A phenylalanine, set in a helix between a proline and an arginine, is the most distinctive residue of this site on a DNA-binding protein from Pseudomonadota. The binder is a nanobody, examined as a ranked series of variants. None was made or assayed, and every structure and binding effect is a computed prediction.

Target sequence: MKKYTELDRIIMEKIGVTPIPFHLLFSHDDIPAECKKIAMKEGKSEPFRILDRRLQALRKAGNIRSTSKGWVRT

Starting nanobody: QVQLQESGGGLVQAGGSLRLSCTTSGFTNSNFALSWFRQAPGEEREFVGRIFAPGSSTRYADSVKGRFTISRDNAKNTFYLQMNSLKTEDTAVYYCAAYQFGLDVDYWGQGTQVTVSS

Folding the sequences together gives this model.
Amino acid sequence: MKKYTELDRIIMEKIGVTPIPFHLLFSHDDIPAECKKIAMKEGKSEPFRILDRRLQALRKAGNIRSTSKGWVRT
Amino acid sequence: QVQLQESGGGLVQAGGSLRLSCTTSGFTNSNFALSWFRQAPGEEREFVGRIFAPGSSTRYADSVKGRFTISRDNAKNTFYLQMNSLKTEDTAVYYCAAYQFGLDVDYWGQGTQVTVSS
């Protein structure tokens, strides 16, 4: 969907070959800010859930994978 | 099975301090968000604060910033809510709640009563 394009772009910029855990992704200014915008538009109260759902979507699409130390590019 | 148990509630004078505990068990991995909520009689449940696991990133409601602190003890699988400079409007049942990443499921404790007298 078009509303997730910017968030997904920012996520993919942060995730590379070195694992990055959720709490570090959510600590960047741009990711929480974009999650807040989407949460407000969807009537959701917890922006961090938006990030979790997008990470799962990107994983299912084959763009990233989860490791014990965090997220990495496939 | 995930279980959350709050403890440490009670009666305290305004201006005083109290520490609540949330003991956790049964998580399949260590990736979750642990939140404190409170609910006063006749009111909607209110967000108090949150800590992410792993790590220690925290966030607080404006009404409690500077007075309440969330911390954890990994060896005891326990999270704490340190409440300082308590006010009568802090009187509520306090709940800990957990969101396990990837599962999109919330778990709740039974709550602990905090009563702040003037």

Numbering runs sequentially along each chain and follows no antibody scheme. Each mutant is built on and compared with the parent sequence, meaning the best design up to that point.

## Mutant 1: positions 50, 55 and 99

The combination of p.Arg50Ser and p.Gly55Ile in CDR2 with p.Tyr99Gln in CDR3 underperforms the starting nanobody in silico. Neither molecule can be placed reliably on the target, so contacts cannot explain the difference. The start remains the parent sequence.

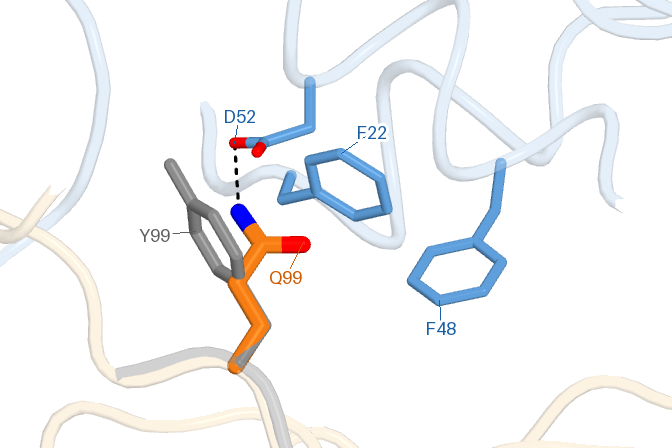
Mutation p.Tyr99Gln near target Phe22, Phe48 and Asp52, with the old binder laid onto the new pose (old side chain gray, new orange, target residues blue). The close-ups each come from a single predicted structure, whose polar contacts are dashed; the text counts only contacts that most of the models share.

## Mutant 2: positions 35, 50 and 104

With p.Ser35Tyr in CDR1, p.Arg50Glu in CDR2 and p.Asp104Gln in CDR3, the nanobody is predicted to bind better. A credible binding mode now appears. Binder Tyr35 lies against target Glu46 and Phe48 and hydrogen-bonds to Arg49. Binder Glu50 also meets target Phe48, while binder Gln104 only grazes target Asp52, Arg53 and Gln56. No single mutation can take the credit here, and all three are carried forward.

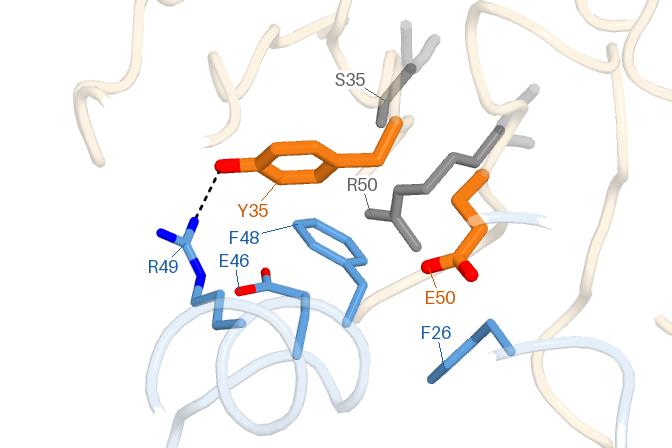
Mutations p.Arg50Glu and p.Ser35Tyr with target Phe26, Glu46, Phe48 and Arg49.

## Mutant 3: position 57

In CDR2, p.Ser57Asn outperforms the parent sequence in silico and is kept. The serine hardly reaches target His23, whereas the longer asparagine hydrogen-bonds to its backbone, a plausible source of the gain. Nearby, binder Pro54 settles against the same histidine, and binder Arg59 leaves target Phe26.

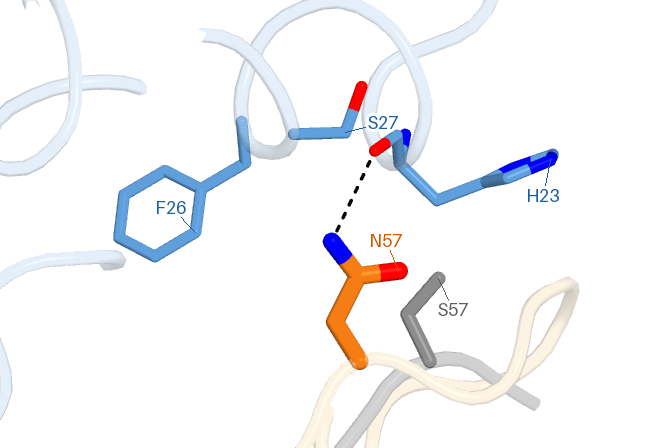
Mutation p.Ser57Asn beside target His23, Phe26 and Ser27.

## Mutant 4: position 59

Predicted binding worsens with p.Arg59Asn in CDR2, so the arginine stays. It rests on target Pro47, while the asparagine meets target Phe26 instead. Binder Phe47 takes over the proline contact, but binder Lys65 approaches the like-charged target Lys36. In CDR3, Phe101 parts from target Phe48, and Gly102 loses its backbone hydrogen bond to target Asp52. The cost may therefore come from a shift across the interface.

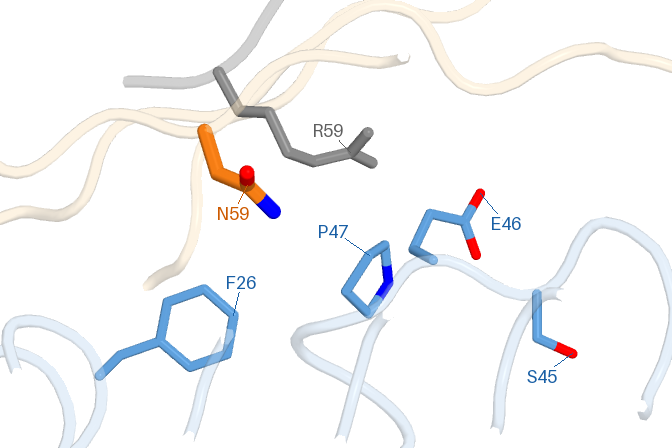
Mutation p.Arg59Asn with target Phe26, Ser45, Glu46 and Pro47.

## Mutant 5: positions 35 and 59

Pairing p.Tyr35Trp with p.Arg59Phe gives a mutant predicted to bind far worse, and both are dropped. In the parent sequence, binder Tyr35 touches target Phe48 and hydrogen-bonds to Arg49, while binder Arg59 covers target Pro47. The mutant has no dependable placement. Tryptophan may be too bulky here, but the two effects cannot be separated.

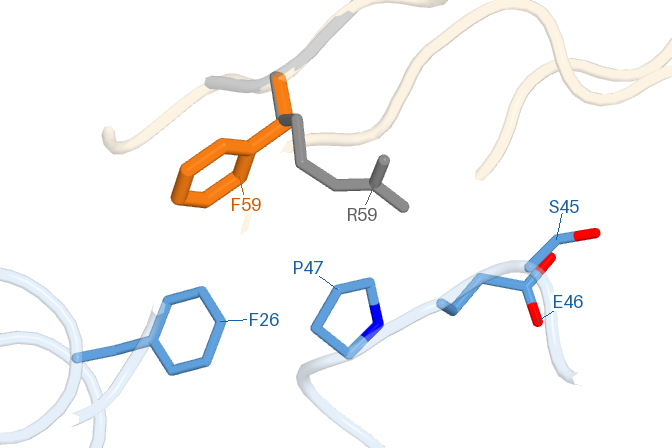
Mutation p.Arg59Phe, laid onto the earlier design's pose, with target Phe26, Ser45, Glu46 and Pro47.

## Mutant 6: positions 57 and 59

The CDR2 pair p.Asn57Arg and p.Arg59Tyr underperforms in silico. Binder Arg57 leans on target Ser27 and bonds to its backbone, replacing the asparagine's bond to target His23. Binder Tyr59 keeps target Pro47 and adds Pro32. Binder Phe47 also reaches target Pro47, and binder Asp62 forms a salt bridge with target Lys36. These added contacts do not explain the decline, and the parent sequence is unchanged.

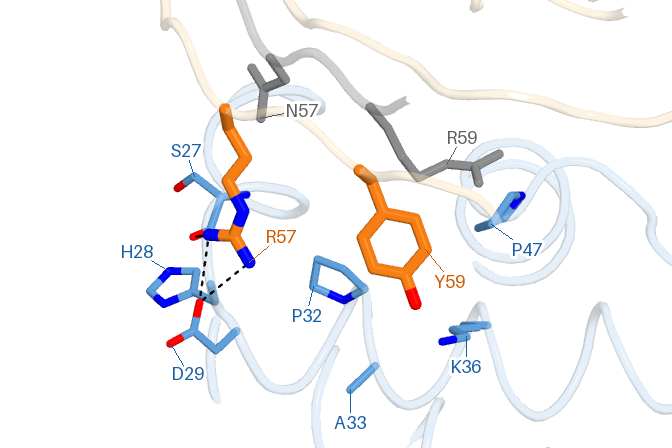
Mutations p.Arg59Tyr and p.Asn57Arg among target residues including Ser27, Pro32, Lys36 and Pro47.

## Mutant 7: position 102

The CDR3 mutation p.Gly102Phe is predicted to bind better and joins the parent sequence. Glycine offers only a backbone hydrogen bond to target Asp52. Phenylalanine retains it, adds another to target Gln56, and lays its ring against target Gln56, Arg59, Ser66 and Trp71. Covering this patch, which glycine has no side chain to reach, probably accounts for the gain. Meanwhile, binder Asn57 gains a hydrogen bond to target Ser27, and binder Phe101 loses touch with target Asp52.

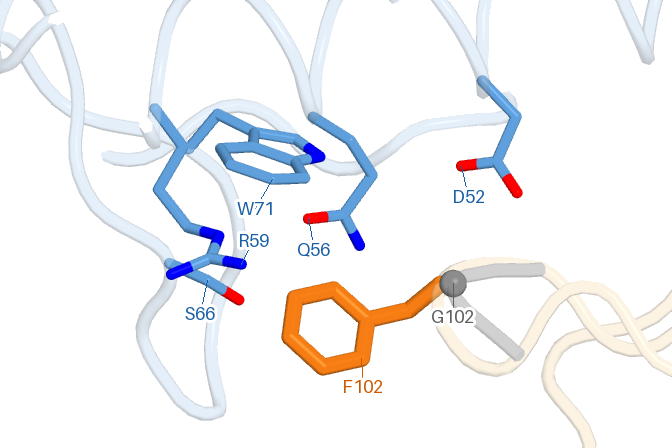
Mutation p.Gly102Phe with target Asp52, Gln56, Arg59, Ser66 and Trp71.

## Mutant 8: position 50

Restoring the starting residue with p.Glu50Arg underperforms in silico, so Glu50 is retained. The arginine makes a salt bridge with target Glu46 but gives up the glutamate's contact with target Phe48. Binder Arg45 loses its own bridge to Glu46, along with its proximity to the like-charged target Arg49, and binder Asn57 releases target Ser27. One salt bridge seems merely to replace another, at the expense of packing.

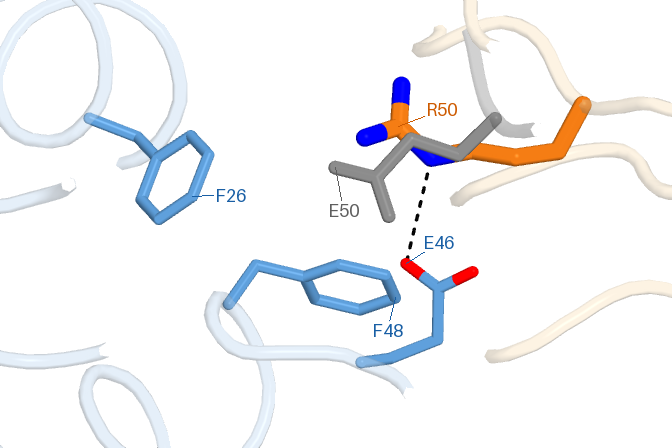
Mutation p.Glu50Arg near target Phe26, Glu46 and Phe48.

## Mutant 9: positions 52 and 104

Together, p.Phe52Leu in CDR2 and p.Gln104Arg in CDR3 make predicted binding far worse, and neither is kept. Binder Phe52 nestles among target Phe22, His23, Phe26 and Phe48, and the smaller leucine misses Phe48. Binder residue 104 stays peripheral, though its new positive charge lies near target Arg53. Binder Phe102 loses its bond to target Gln56 and its contact with Ser66, while binder Phe101 regains target Asp52. A poorly filled aromatic cluster is a plausible cause, but either mutation could be responsible.

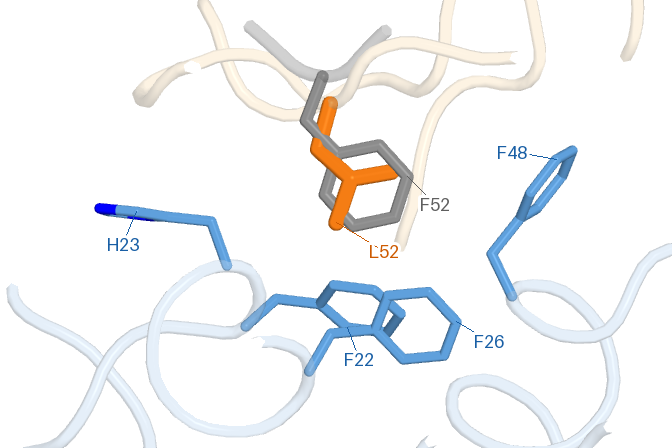
Mutation p.Phe52Leu amid target Phe22, His23, Phe26 and Phe48.

## Mutant 10: positions 57 and 99

The mutant carrying p.Asn57His and p.Tyr99Trp underperforms by a wide margin in silico and is set aside. In the parent sequence, binder Asn57 hydrogen-bonds to target His23 and Ser27. Binder Tyr99 lies across target Phe48, Arg49 and Asp52, hydrogen-bonding to the aspartate. Tryptophan is larger and lacks the hydroxyl, which might spoil that fit, but the mutant yields no trustworthy complex and neither mutation is isolated.

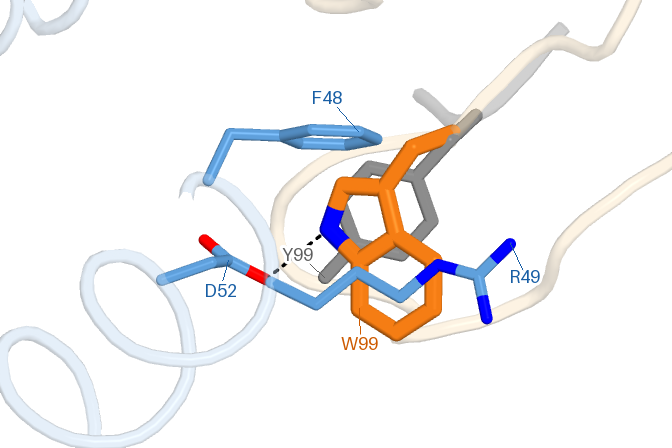
Mutation p.Tyr99Trp with target Phe48, Arg49 and Asp52.

## Mutant 11: positions 35 and 54

Combining p.Tyr35Ser with p.Pro54Ala gives a nanobody predicted to bind far better, which becomes the parent sequence. Binder Ser35, the starting residue, only skims target Glu46 and Phe48, giving up the tyrosine's packing and its bond to target Arg49. Binder Ala54 touches target His23 as proline did. Binder Arg45 moves away from both target Glu46 and Arg49, and binder Asn57 loses its bond to target Ser27. The contacts, mostly losses, do not explain the gain. Less crowding or a more relaxed CDR2 backbone might, but neither mutation is examined alone.

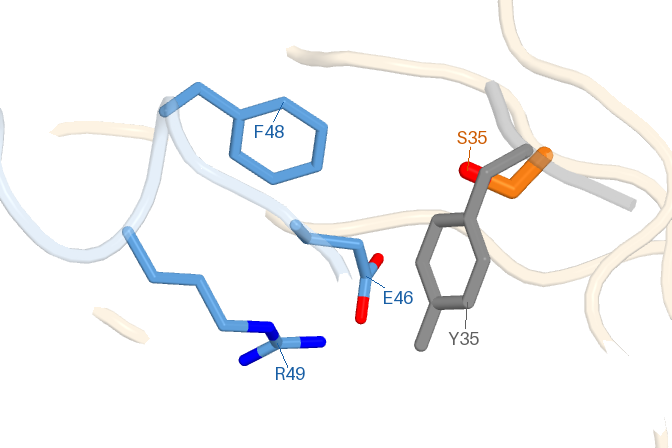
Mutation p.Tyr35Ser beside target Glu46, Phe48 and Arg49.

## Mutant 12: position 106

A large drop in predicted binding follows p.Asp106Phe in CDR3, so the aspartate stays. Its salt bridge with target Arg49 disappears, and the nanobody docks differently. The phenylalanine then lies among target Lys36, Ala39, Met40, Ser45 and Pro47, with backbone hydrogen bonding to Ser45. The charge pair likely helps to hold the original orientation.

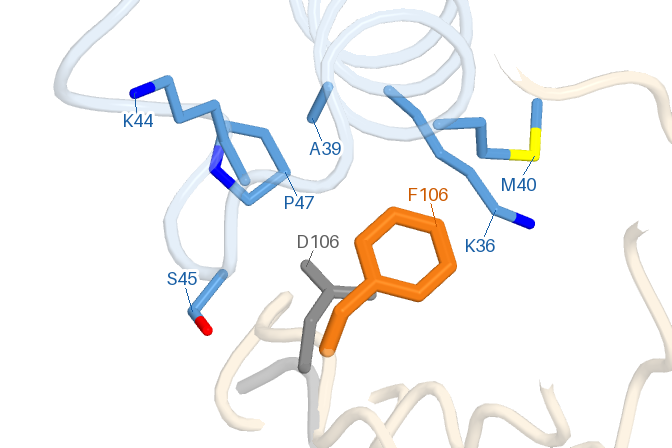
Mutation p.Asp106Phe, with the old binder laid onto the new pose, near target Lys36, Ala39, Met40, Lys44, Ser45 and Pro47.

## Mutant 13: position 102

With p.Phe102His, the nanobody performs about the same in silico, and phenylalanine is retained. Histidine preserves the backbone bonds to target Asp52 and Gln56 and the contacts with Ser66 and Trp71. It trades packing against target Gln56 and Arg59 for a side-chain hydrogen bond to Gln56. This partly polar patch appears to accept either ring.

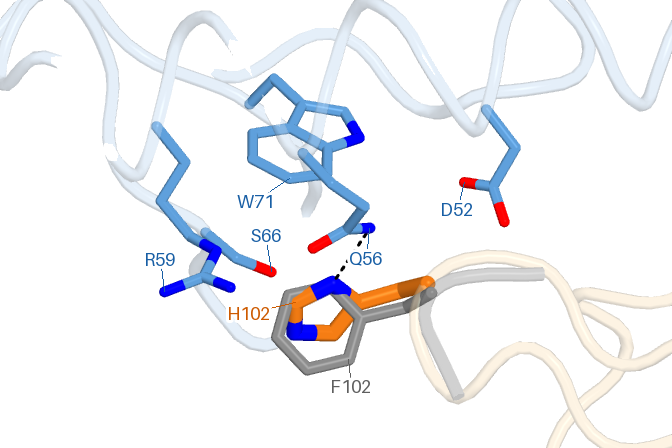
Mutation p.Phe102His with target Asp52, Gln56, Arg59, Ser66 and Trp71.

## Mutant 14: position 54

Predicted binding is essentially unchanged by p.Ala54Leu in CDR2. Both side chains rest against target His23, and the extra carbons of leucine find no new partner. The parent sequence keeps alanine.

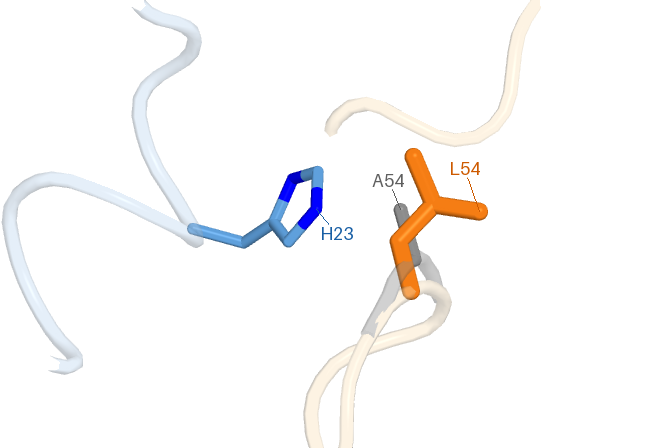
Mutation p.Ala54Leu next to target His23.

## Mutant 15: position 52

On its own, p.Phe52Trp is predicted to bind far worse and is not adopted. Tryptophan meets target Phe22, His23, Phe26 and Phe48 just as phenylalanine does, and binder Gln104 even gains a bond to the backbone of target Asp52. The contacts leave the loss unexplained, although the larger indole may fit the cluster poorly.

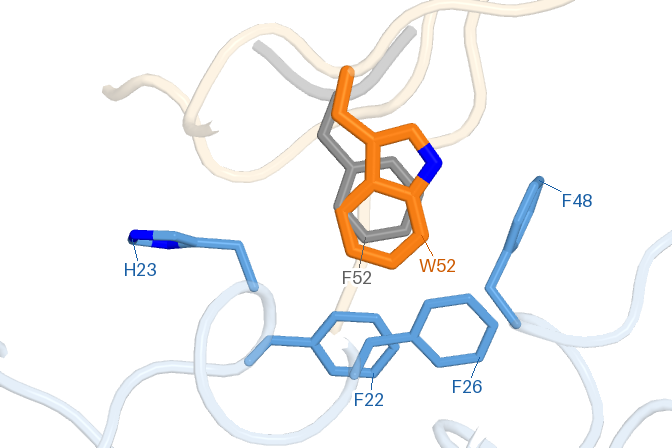
Mutation p.Phe52Trp amid target Phe22, His23, Phe26 and Phe48.

## Mutant 16: position 106

The p.Asp106Tyr mutant underperforms heavily in silico, leaving the parent sequence as it is. Neutral tyrosine cannot reproduce the aspartate's salt bridge with target Arg49, and no reliable binding mode emerges. As with phenylalanine here, the lost charge, the added bulk or both may be to blame.

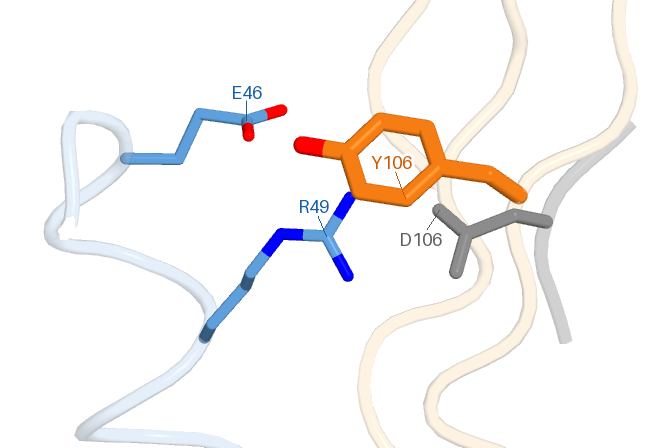
Mutation p.Asp106Tyr, laid onto the earlier design's pose, with target Glu46 and Arg49.

## The overall best and what the target favors

Mutant 11 is the best design, with a confidently modelled interface and far better predicted binding than the start. Its net mutations are p.Arg50Glu, p.Pro54Ala, p.Ser57Asn, p.Gly102Phe and p.Asp104Gln.

Final nanobody: QVQLQESGGGLVQAGGSLRLSCTTSGFTNSNFALSWFRQAPGEEREFVGEIFAAGSNTRYADSVKGRFTISRDNAKNTFYLQMNSLKTEDTAVYYCAAYQFFLQVDYWGQGTQVTVSS

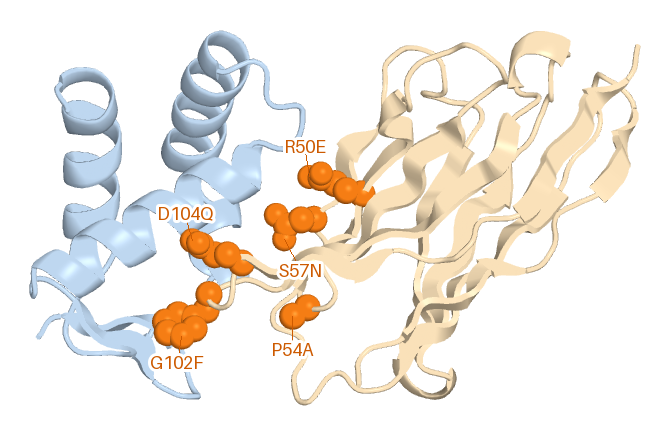
The whole final complex, with the target pale blue, the binder pale orange and side chains that differ from the start as orange spheres.

The predictions favor a binder that surrounds target Phe48, here with Ala33, Glu50, Phe52, Tyr99 and Phe101. At binder position 52 they prefer phenylalanine, which also reaches target Phe22, His23 and Phe26. At 50 they prefer glutamate to arginine, despite the nearby target Glu46. In CDR3 they favor Tyr99 bonding to target Asp52, Asp106 pairing with target Arg49, and phenylalanine or histidine at 102 against target Ser66 and Trp71.

Toward the rim, they favor binder Arg59, which lies on target Pro47 and bonds to the backbone of target Ser45. Asparagine is preferred to serine at binder position 57, although it is not among the final contacts. Serine at 35 does well alongside alanine or leucine at 54.

The predictions argue against tryptophan at binder position 52, phenylalanine or tyrosine at 106, asparagine at 59 and glycine at 102. Leucine at 52, tryptophan at 35 or 99, and aromatics at 59 are also suspect, though each appears only in combination. Extra contacts alone are a poor guide to predicted binding at this site.